# Editing a nanobody against a BadM/Rrf2 family regulator

The target is a bacterial BadM/Rrf2 family transcriptional regulator: MQLNDFSDYSLRVLVYAAARPDRRCATAEVASAFGISRHHVVKVVHTLQRLGYLETTRGRGGGFQLAHAPEAIRVGDVIRQTEGTLSLVECFDDGSTCPLTPACGLKLALEEAFGAFFATLDRWTLADIIGQPRWIARARLLHPEDDHVHV

The starting nanobody is: QVQLVESGGALVQPGGSLRLSCAASGFTSSDSPWRWYRQAPGKEREWVAGINTRSGVISYEDSVEGRFTISRDDARNTVYLQMNSLKPEDTAVYYCTKIEFPGSGGPGKTYWGQGTQVTVSS

Folding the sequences together gives this model.
């Protein structure tokens, strides 16, 4: 099993931005850093912005940066949202192709395995991936949202 | 509705110990990061300690490592900060934070408590 290129690039873009919390990143610099086409980086940044992971700024001095602190970004969520319908194997869509038996048992086993895969990745945030969060000046990334909620 | 309530702040002499608590309610995810921050008068708010999801990754600001210990009690939905060998420079309002992840996925939202005052005076 292999992540598609879009998910791979999405994780790389996020890690790159997380390591640089105090400035915006340009698509060209990320493309150069990873040796991937700028066209792909532009598409990834656009999708990650739409999903809420990145903020973008147009114009001179523009670019992108993380929209949330690295600890607020789970790896499992990014992969689910960039792989689309990874949750189930289409080739075992139903029992019509194998009416007698093994599709049910094999499908169950594969669903359990995918569940474990995402359960593991949901325990990993972007902060865990980049290592030493105190060096990333994590306080500089935190926007203390006014969640001073008196409920 | 989500709420975080810190407690345990007090006046203590240098070298003393305190245990801060932060209880969460209204969160739908029990497996999310907790952080402690502090803000001394006239200074920027600074990160103190963090405990991640059940992965168990724990980290501390350099000035408190070895003196402070963060821990969590998932059954009570509470995070603790055990503070030992307190110094006057530890005087601050201490805040806890917890992240809520939406059930549909996507980025988490950070919630802050009201803060609890810790004063270390000689």
């Amino acid at each position: 099993m292999q992540l598609n290129d879009f998910s791979d690039y999405s994780l790389r873009v996020l890690v790159y931005a997380a390591a640089r919390p105090d400035r915006r990143c340009a698509t060209a610099e990320v493309a150069s850093a990873f040796g991937i086409s700028r066209h792909h980086v532009v598409k990834v940044v656009h999708t990650l912005q739409r999903l809420g992971y990145l903020e973008t700024t147009r114009g001179r001095g523009g670019g992108f940066q993380l929209a949330h602190a690295p600890e607020a970004i789970r790896v499992g969520d990014v992969i689910r949202q960039t792989e689309g319908t990874l949750s189930l194997v289409e080739c075992f869509d139903d029992g019509s192709t194998c009416p007698l038996t093994p599709a049910c048992g094999l499908k169950l086993a594969l669903e359990e395995a995918f569940g474990a895969f995402f359960a593991t990745l949901d325990r990993w945030t972007l902060a865990d991936i980049i290592g030493q969060p105190r060096w990333i000046a994590r306080a500089r990334l935190l926007h203390p949202e006014d969640d001073h909620v008196h409920v | 509705q989500v709420q975080l309530v810190e407690s345990g702040g007090a006046l203590v002499q240098p070298g003393g110990s305190l245990r801060l608590s932060c209880a969460a309610s209204g969160f739908t995810s029990s497996d999310s990061p907790w952080r402690w921050y502090r803000q001394a008068p006239g200074k920027e708010r600074e990160w103190v300690a963090g405990i991640n999801t059940r992965s168990g990754v724990i980290s501390y600001e350099d000035s408190v490592e070895g003196r402070f210990t963060i821990s969590r009690d998932d059954a009570r939905n509470t995070v603790y900060l055990q503070m030992n060998s307190l110094k006057p420079e530890d005087t601050a309002v201490y805040y806890c934070t917890k992240i809520e992840f939406p059930g549909s996925g996507g980025p988490g939202k950070t919630y802050w408590g009201q803060g609890t005052q810790v004063t270390v005076s000689s």

The site spans helices and loops of the target. From the nanobody's CDR1, P33 and R35 rest against target E71, with R35 forming a salt bridge. In CDR2, T53 hydrogen-bonds to the backbone of target R123. In CDR3, I99 and F101 cover target E71, A72 and R74, P107 lies against target G52, Y53 and H68, and G108 shares a backbone hydrogen bond with target A72.

All structures are predictions, and each outcome comes from comparing computed interfaces, with nothing measured. Numbering runs sequentially along each chain, without an antibody scheme. Each mutant is made from, and compared with, the working design: the best nanobody so far.

## 1. F101R and K109N

What happens when CDR3 receives F101R and K109N?

The modelled interface deteriorates, so the starting nanobody remains the working design. F101 lies against target A72 and R74, whereas K109 has no stable partner. An arginine beside target R74 might be repelled, but the mutant cannot be placed reliably, and the edits are not tested separately.

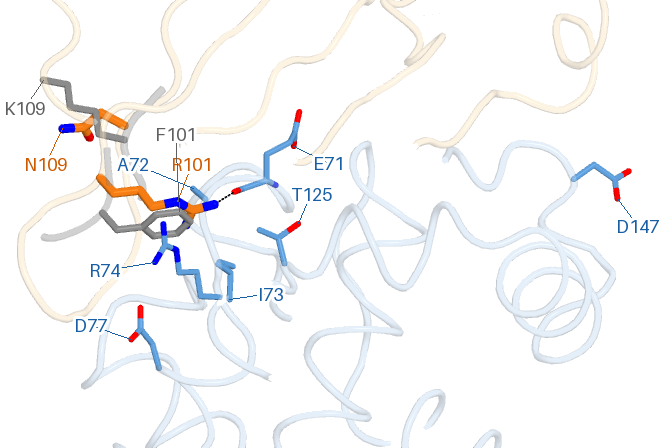
F101R and K109N near target A72 and R74, with old side chains gray, new ones orange and target residues blue. Throughout, dashed lines are the polar contacts of just the one model drawn; the text follows the consensus of the predictions, so the two can differ.

## 2. G106P

How does G106P in CDR3 fare?

The modelled interface deteriorates, and glycine stays. G106 only grazes target Y53, D77 and Q81, and the mutant's pose is uncertain. The loop may need a backbone shape that proline cannot adopt.

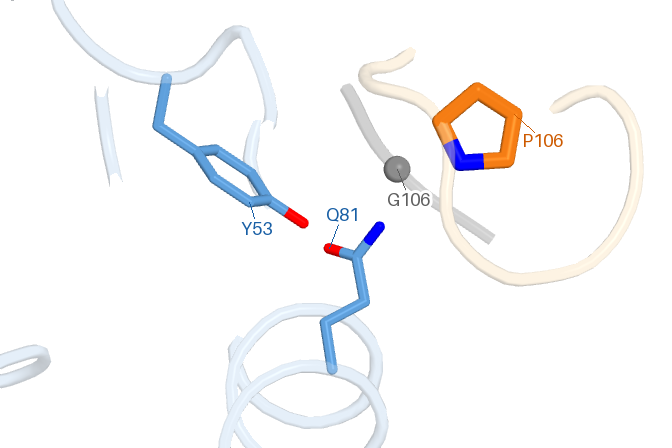
G106P beside target Y53 and Q81.

## 3. I99R, F101L and P107E

What do I99R, F101L and P107E do together?

With these CDR3 edits the modelled interface deteriorates, and none is kept. The original residues cover a surface including target Y53, H68, E71, A72 and R74. Two new charges may suit that packing poorly, though no dependable pose shows which edit matters.

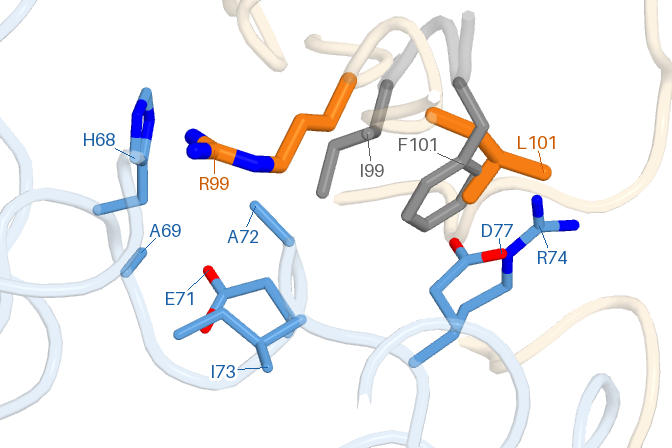
I99R and F101L overlaid on the earlier pose, near target E71, A72 and R74.

## 4. S55D and P107L

What about S55D in CDR2 with P107L in CDR3?

The pair is dropped because the modelled interface deteriorates. S55 sits at the edge of target D128, where aspartate could meet charge repulsion. Leucine may also fit target G52, Y53 and H68 less neatly than P107's compact ring. The mutant's placement is too uncertain to decide.

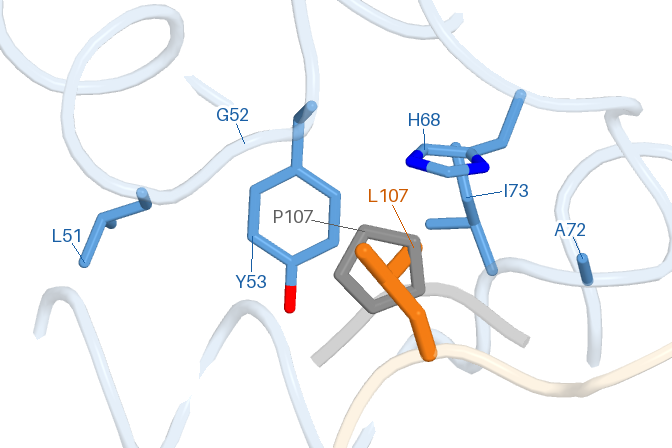
P107L near target G52, Y53 and H68.

## 5. G108V

What follows from G108V in CDR3?

The modelled interface deteriorates, leaving the working design unchanged. G108 bonds to target A72 backbone to backbone. A branched side chain plausibly hinders that close approach, although valine's own contacts are unresolved.

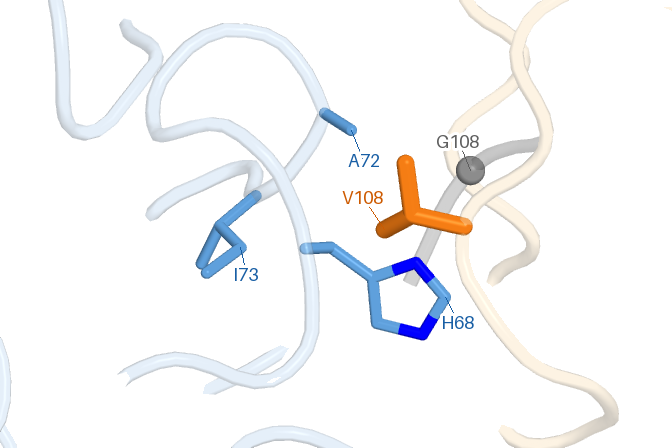
G108V overlaid on the earlier pose, beside target H68, A72 and I73.

## 6. N52Y, T53D and K109Y

How does the design respond to N52Y, T53D and K109Y?

Its modelled interface deteriorates, and all three are discarded. In CDR2, N52 brushes target D128 and T53 bonds to the backbone of target R123; K109 in CDR3 makes no lasting contact. Adding an acid near target D128 may be unfavorable, but no trustworthy pose supports that guess.

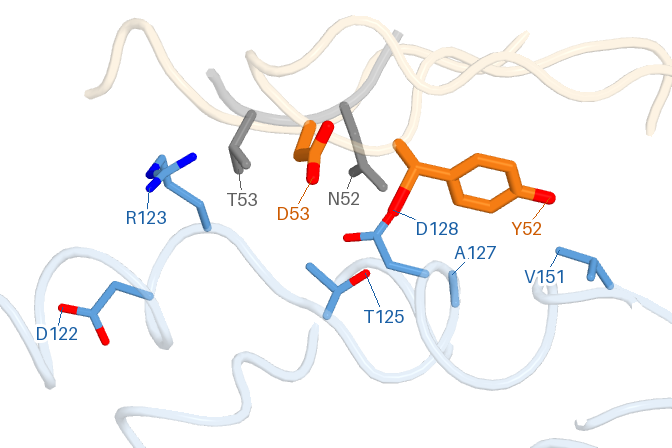
T53D and N52Y near target R123 and D128.

## 7. G105P

What does G105P in CDR3 do?

The modelled interface improves, and this mutant becomes the working design. G105 only skims target D77 and Q81. Proline settles against target D77, R80 and Q81, and its backbone hydrogen-bonds to that glutamine. The ring probably helps by supplying packing surface against the helix, and it may also steady the loop.

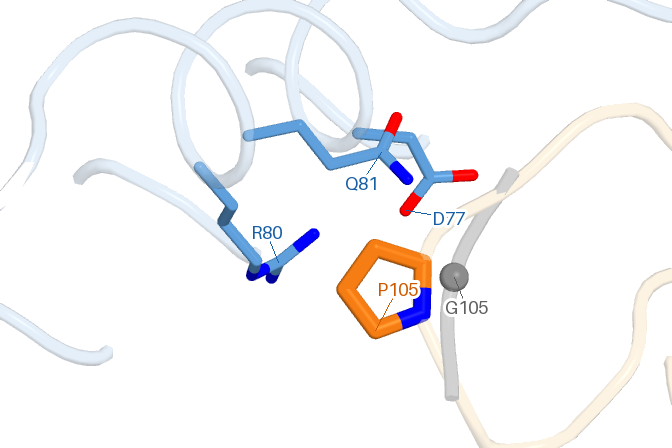
G105P beside target D77, R80 and Q81.

## 8. N52H and G108I

Where do N52H and G108I lead?

The modelled interface deteriorates sharply, so neither is retained. In the working design, N52 now rests on target D128, while G108 keeps its bond to target A72. The mutant has no reliable pose. Isoleucine may crowd the backbone pairing, as suspected for valine, though histidine could contribute too.

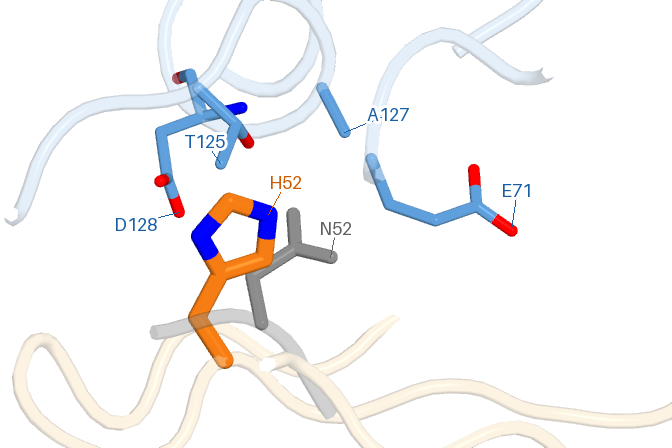
N52H overlaid on the earlier pose, near target T125, A127 and D128.

## 9. P33K and N52Y

What comes of P33K in CDR1 with N52Y in CDR2?

There is a large deterioration in the modelled interface, and both are set aside. P33 contacts target E71, and N52 contacts target D128. Lysine might seem a natural partner for the glutamate, but nanobody R35 already fills that role. Lost proline packing or added bulk could be responsible; the new contacts are unknown.

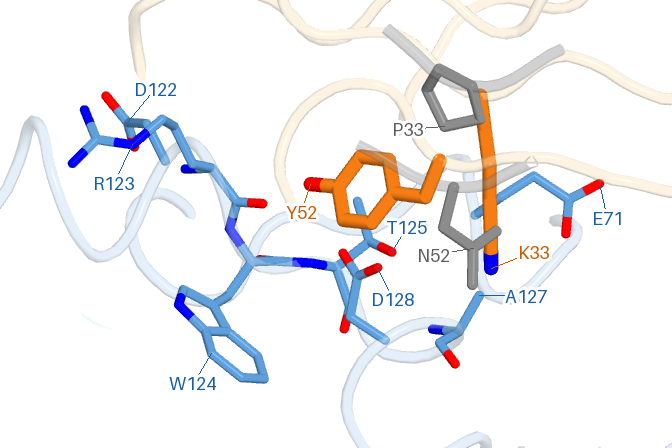
N52Y and P33K overlaid on the earlier pose, near target E71 and D128.

## 10. D31N and P105L

How do D31N and P105L affect the design?

The modelled interface deteriorates markedly, and the working design stands. D31 in CDR1 scarcely reaches target R123, whereas P105 is seated on target D77, R80 and Q81. Losing the proline seems the likelier cause, but the edits come together and the mutant's position is unclear.

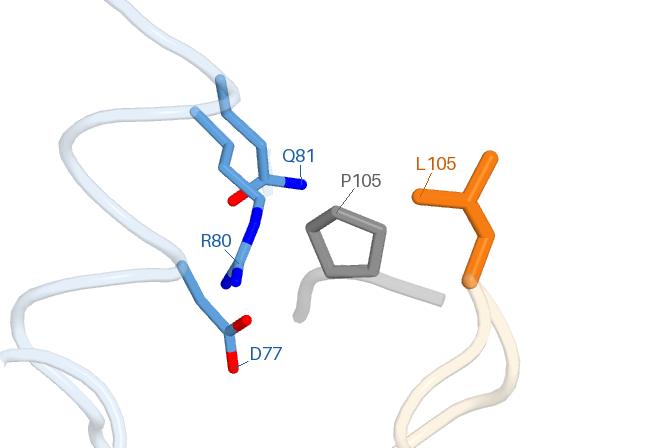
P105L overlaid on the earlier pose, beside target D77, R80 and Q81.

## 11. R54A, V57I and I99F

What results from combining R54A, V57I and I99F?

The modelled interface deteriorates greatly, and the combination is not adopted. In CDR2, R54 leans on target R123, and V57 lightly meets target D128 and Q132. In CDR3, I99 sits on target E71 and A72. With no credible pose, this mutant alone cannot show which change is costly.

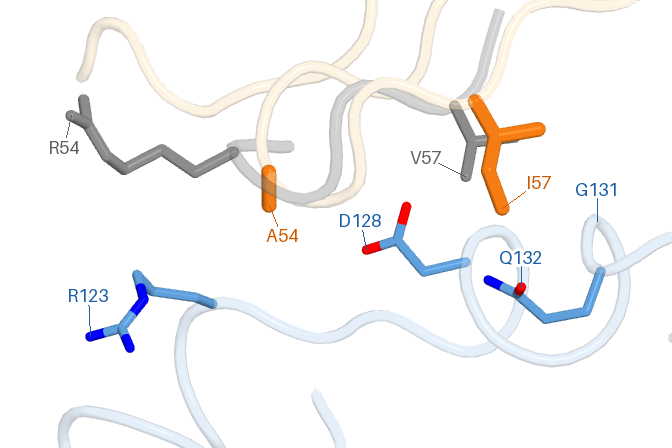
R54A and V57I near target R123, D128, G131 and Q132.

## 12. G106E and P107G

What if CDR3 takes G106E and P107G?

Again the modelled interface deteriorates steeply, and both are rejected. G106 lies just within reach of target Y53, D77 and Q81, so glutamate could be repelled by the aspartate. P107G removes the ring that meets target Y53 and H68. Both explanations are tentative, since the mutant cannot be positioned with confidence.

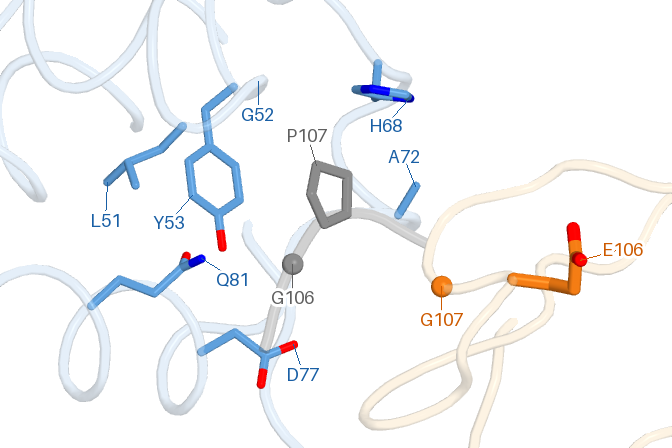
P107G and G106E overlaid on the earlier pose, near target Y53, H68 and D77.

## 13. I99F

What does I99F do alone?

The modelled interface deteriorates severely, so isoleucine stays. I99 fits against target E71 and A72, in a space that may be too tight for an aromatic ring, although phenylalanine's placement is unresolved. This edit could be enough to account for mutant 11.

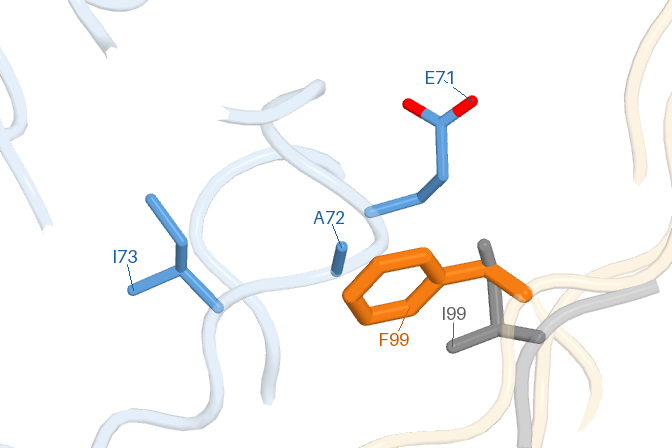
I99F overlaid on the earlier pose, beside target E71, A72 and I73.

## 14. R54A and V57I

What do R54A and V57I do by themselves?

The modelled interface improves, and both join the working design. A54 keeps the arginine's contact with target R123, adds target W124 and makes a backbone hydrogen bond to target D128. I57 rests on target G131, where valine only brushed target D128 and Q132. Removing a positive charge beside target R123 may let CDR2 settle closer, but neither edit can be credited alone.

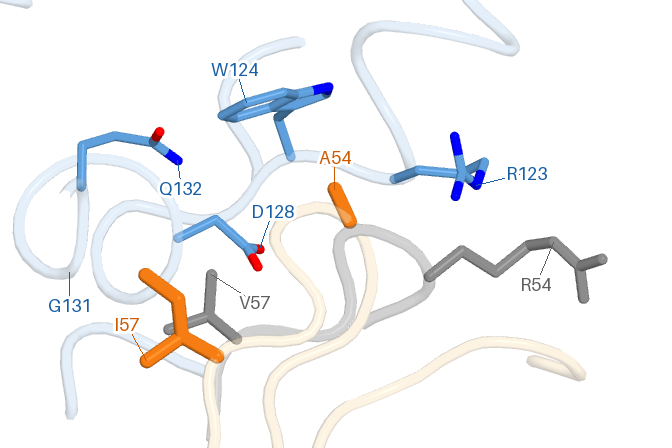
R54A and V57I with target R123, W124, D128 and G131.

## 15. D31Y, P105L and G108L

How does a mutant carrying D31Y, P105L and G108L compare?

Its modelled interface deteriorates heavily, and nothing carries forward. D31 is marginal to target R123, but P105 packs against target D77, R80 and Q81, and G108 bonds to target A72. Disturbing these two CDR3 contacts is a plausible cause, though no firm pose emerges.

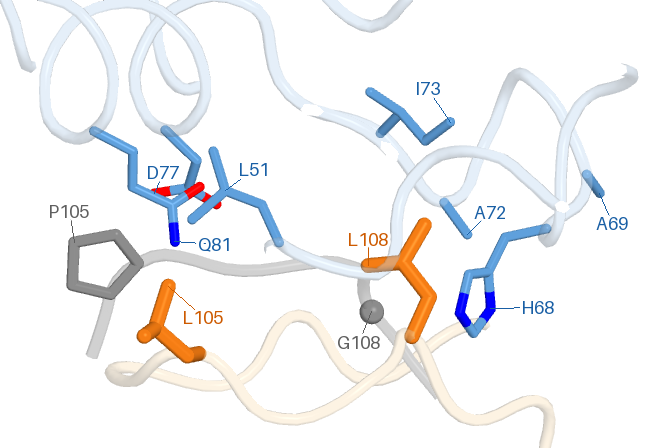
P105L and G108L overlaid on the earlier pose, near target A72, D77 and Q81.

## 16. N52Y, T53K and G108V

What is the effect of N52Y, T53K and G108V?

The modelled interface deteriorates by a wide margin, and the edits are dropped. All three original residues make hydrogen bonds: N52 now to the backbone of target A127, T53 through its backbone to target D128, and G108 to target A72. G108V is already unfavorable alone in mutant 5; without a reliable pose, the CDR2 edits' share is unclear.

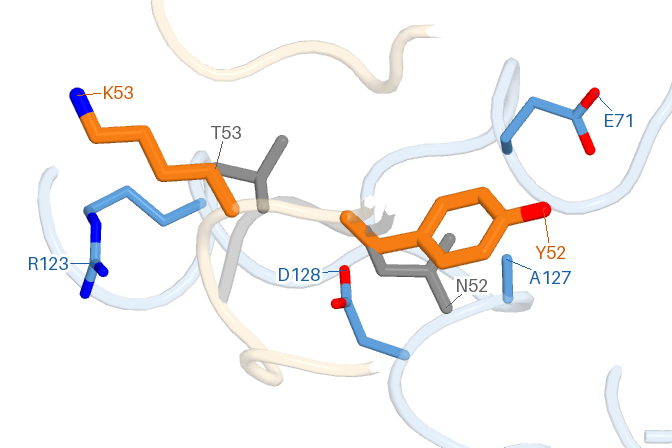
N52Y and T53K overlaid on the earlier pose, near target A127 and D128.

## 17. N52Y and P105Y

What happens with two tyrosines, N52Y and P105Y?

The modelled interface deteriorates, and neither is kept. Y52 lies against target A127 and D128 but lacks asparagine's hydrogen bond to the target backbone, and nanobody S55 loses a hydrogen bond to target D128. Y105 preserves proline's contacts and adds a hydrogen bond to target R80. Both rings can be accommodated, so the cost may lie in lost CDR2 bonds or a more flexible CDR3.

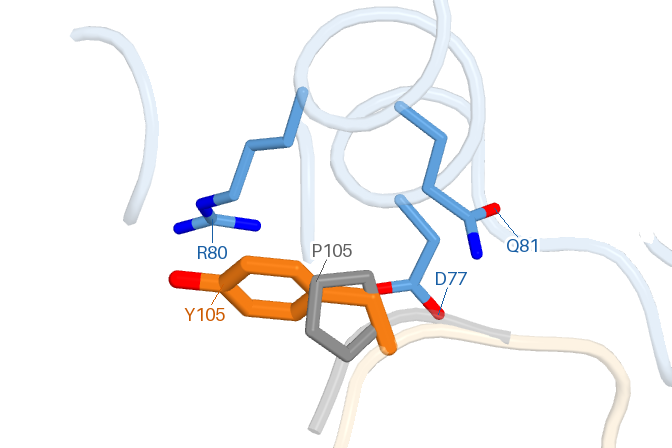
P105Y beside target D77, R80 and Q81.

## 18. S55T, G103S and S104R

What do S55T, G103S and S104R bring?

The modelled interface improves, and all three enter the working design. S55 packs against and hydrogen-bonds to target D128, whereas T55 lies on target R123 and W124. Nearby, A54 gains a backbone hydrogen bond to target R123, and I57 reaches target W124. This rearrangement of CDR2 may explain the gain. CDR3 positions 103 and 104 have no persistent target contact before or after, though an indirect contribution remains possible.

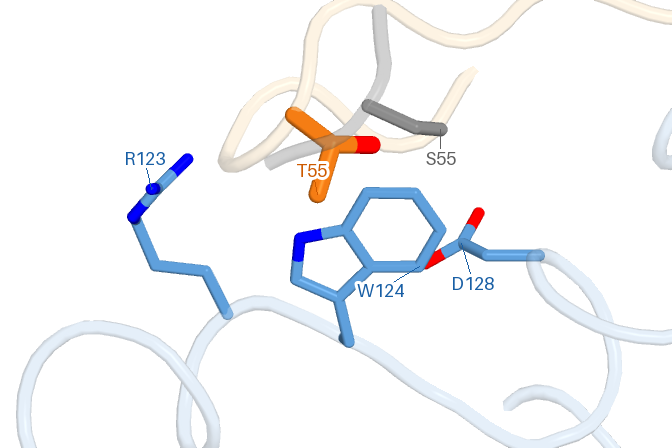
S55T near target R123, W124 and D128, with the old binder overlaid on the new pose.

## The resulting design

The best design overall is mutant 18: QVQLVESGGALVQPGGSLRLSCAASGFTSSDSPWRWYRQAPGKEREWVAGINTATGIISYEDSVEGRFTISRDDARNTVYLQMNSLKPEDTAVYYCTKIEFPSRPGPGKTYWGQGTQVTVSS

It carries R54A, S55T, V57I, G103S, S104R and G105P. Its modelled interface is greatly improved over the start and is predicted with confidence.

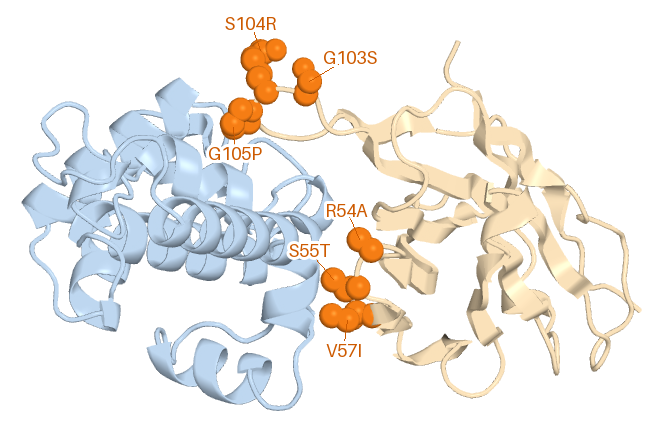
The final complex, with the target pale blue, the binder pale orange and side chains that differ from the start as orange spheres.

## What does this target want from a binder?

The predictions favor preserving the contacts around target E71, A72 and R74: nanobody P33, the R35 salt bridge, aliphatic I99, aromatic F101 and the G108 backbone bond. Single edits support isoleucine at 99 and glycine at 108. P33 and F101 are changed only in combinations, and R35 is untested.

Along CDR3, they favor proline at 105 against target D77, R80 and Q81, glycine at 106, and the existing P107 against target Y53 and H68. The value of proline depends on position: it helps at 105 and hurts at 106.

Against target R123, W124 and D128, the favored CDR2 combines hydrogen-bonding N52, small A54 and T55, and hydrophobic I57, though this evidence comes from grouped edits.

The predictions argue most directly against phenylalanine at nanobody position 99, proline at 106 and bulky aliphatic side chains at 108. Every mutant with an aromatic residue at 52, or without a previously present proline at 105 or 107, also fares worse, always in company with other edits.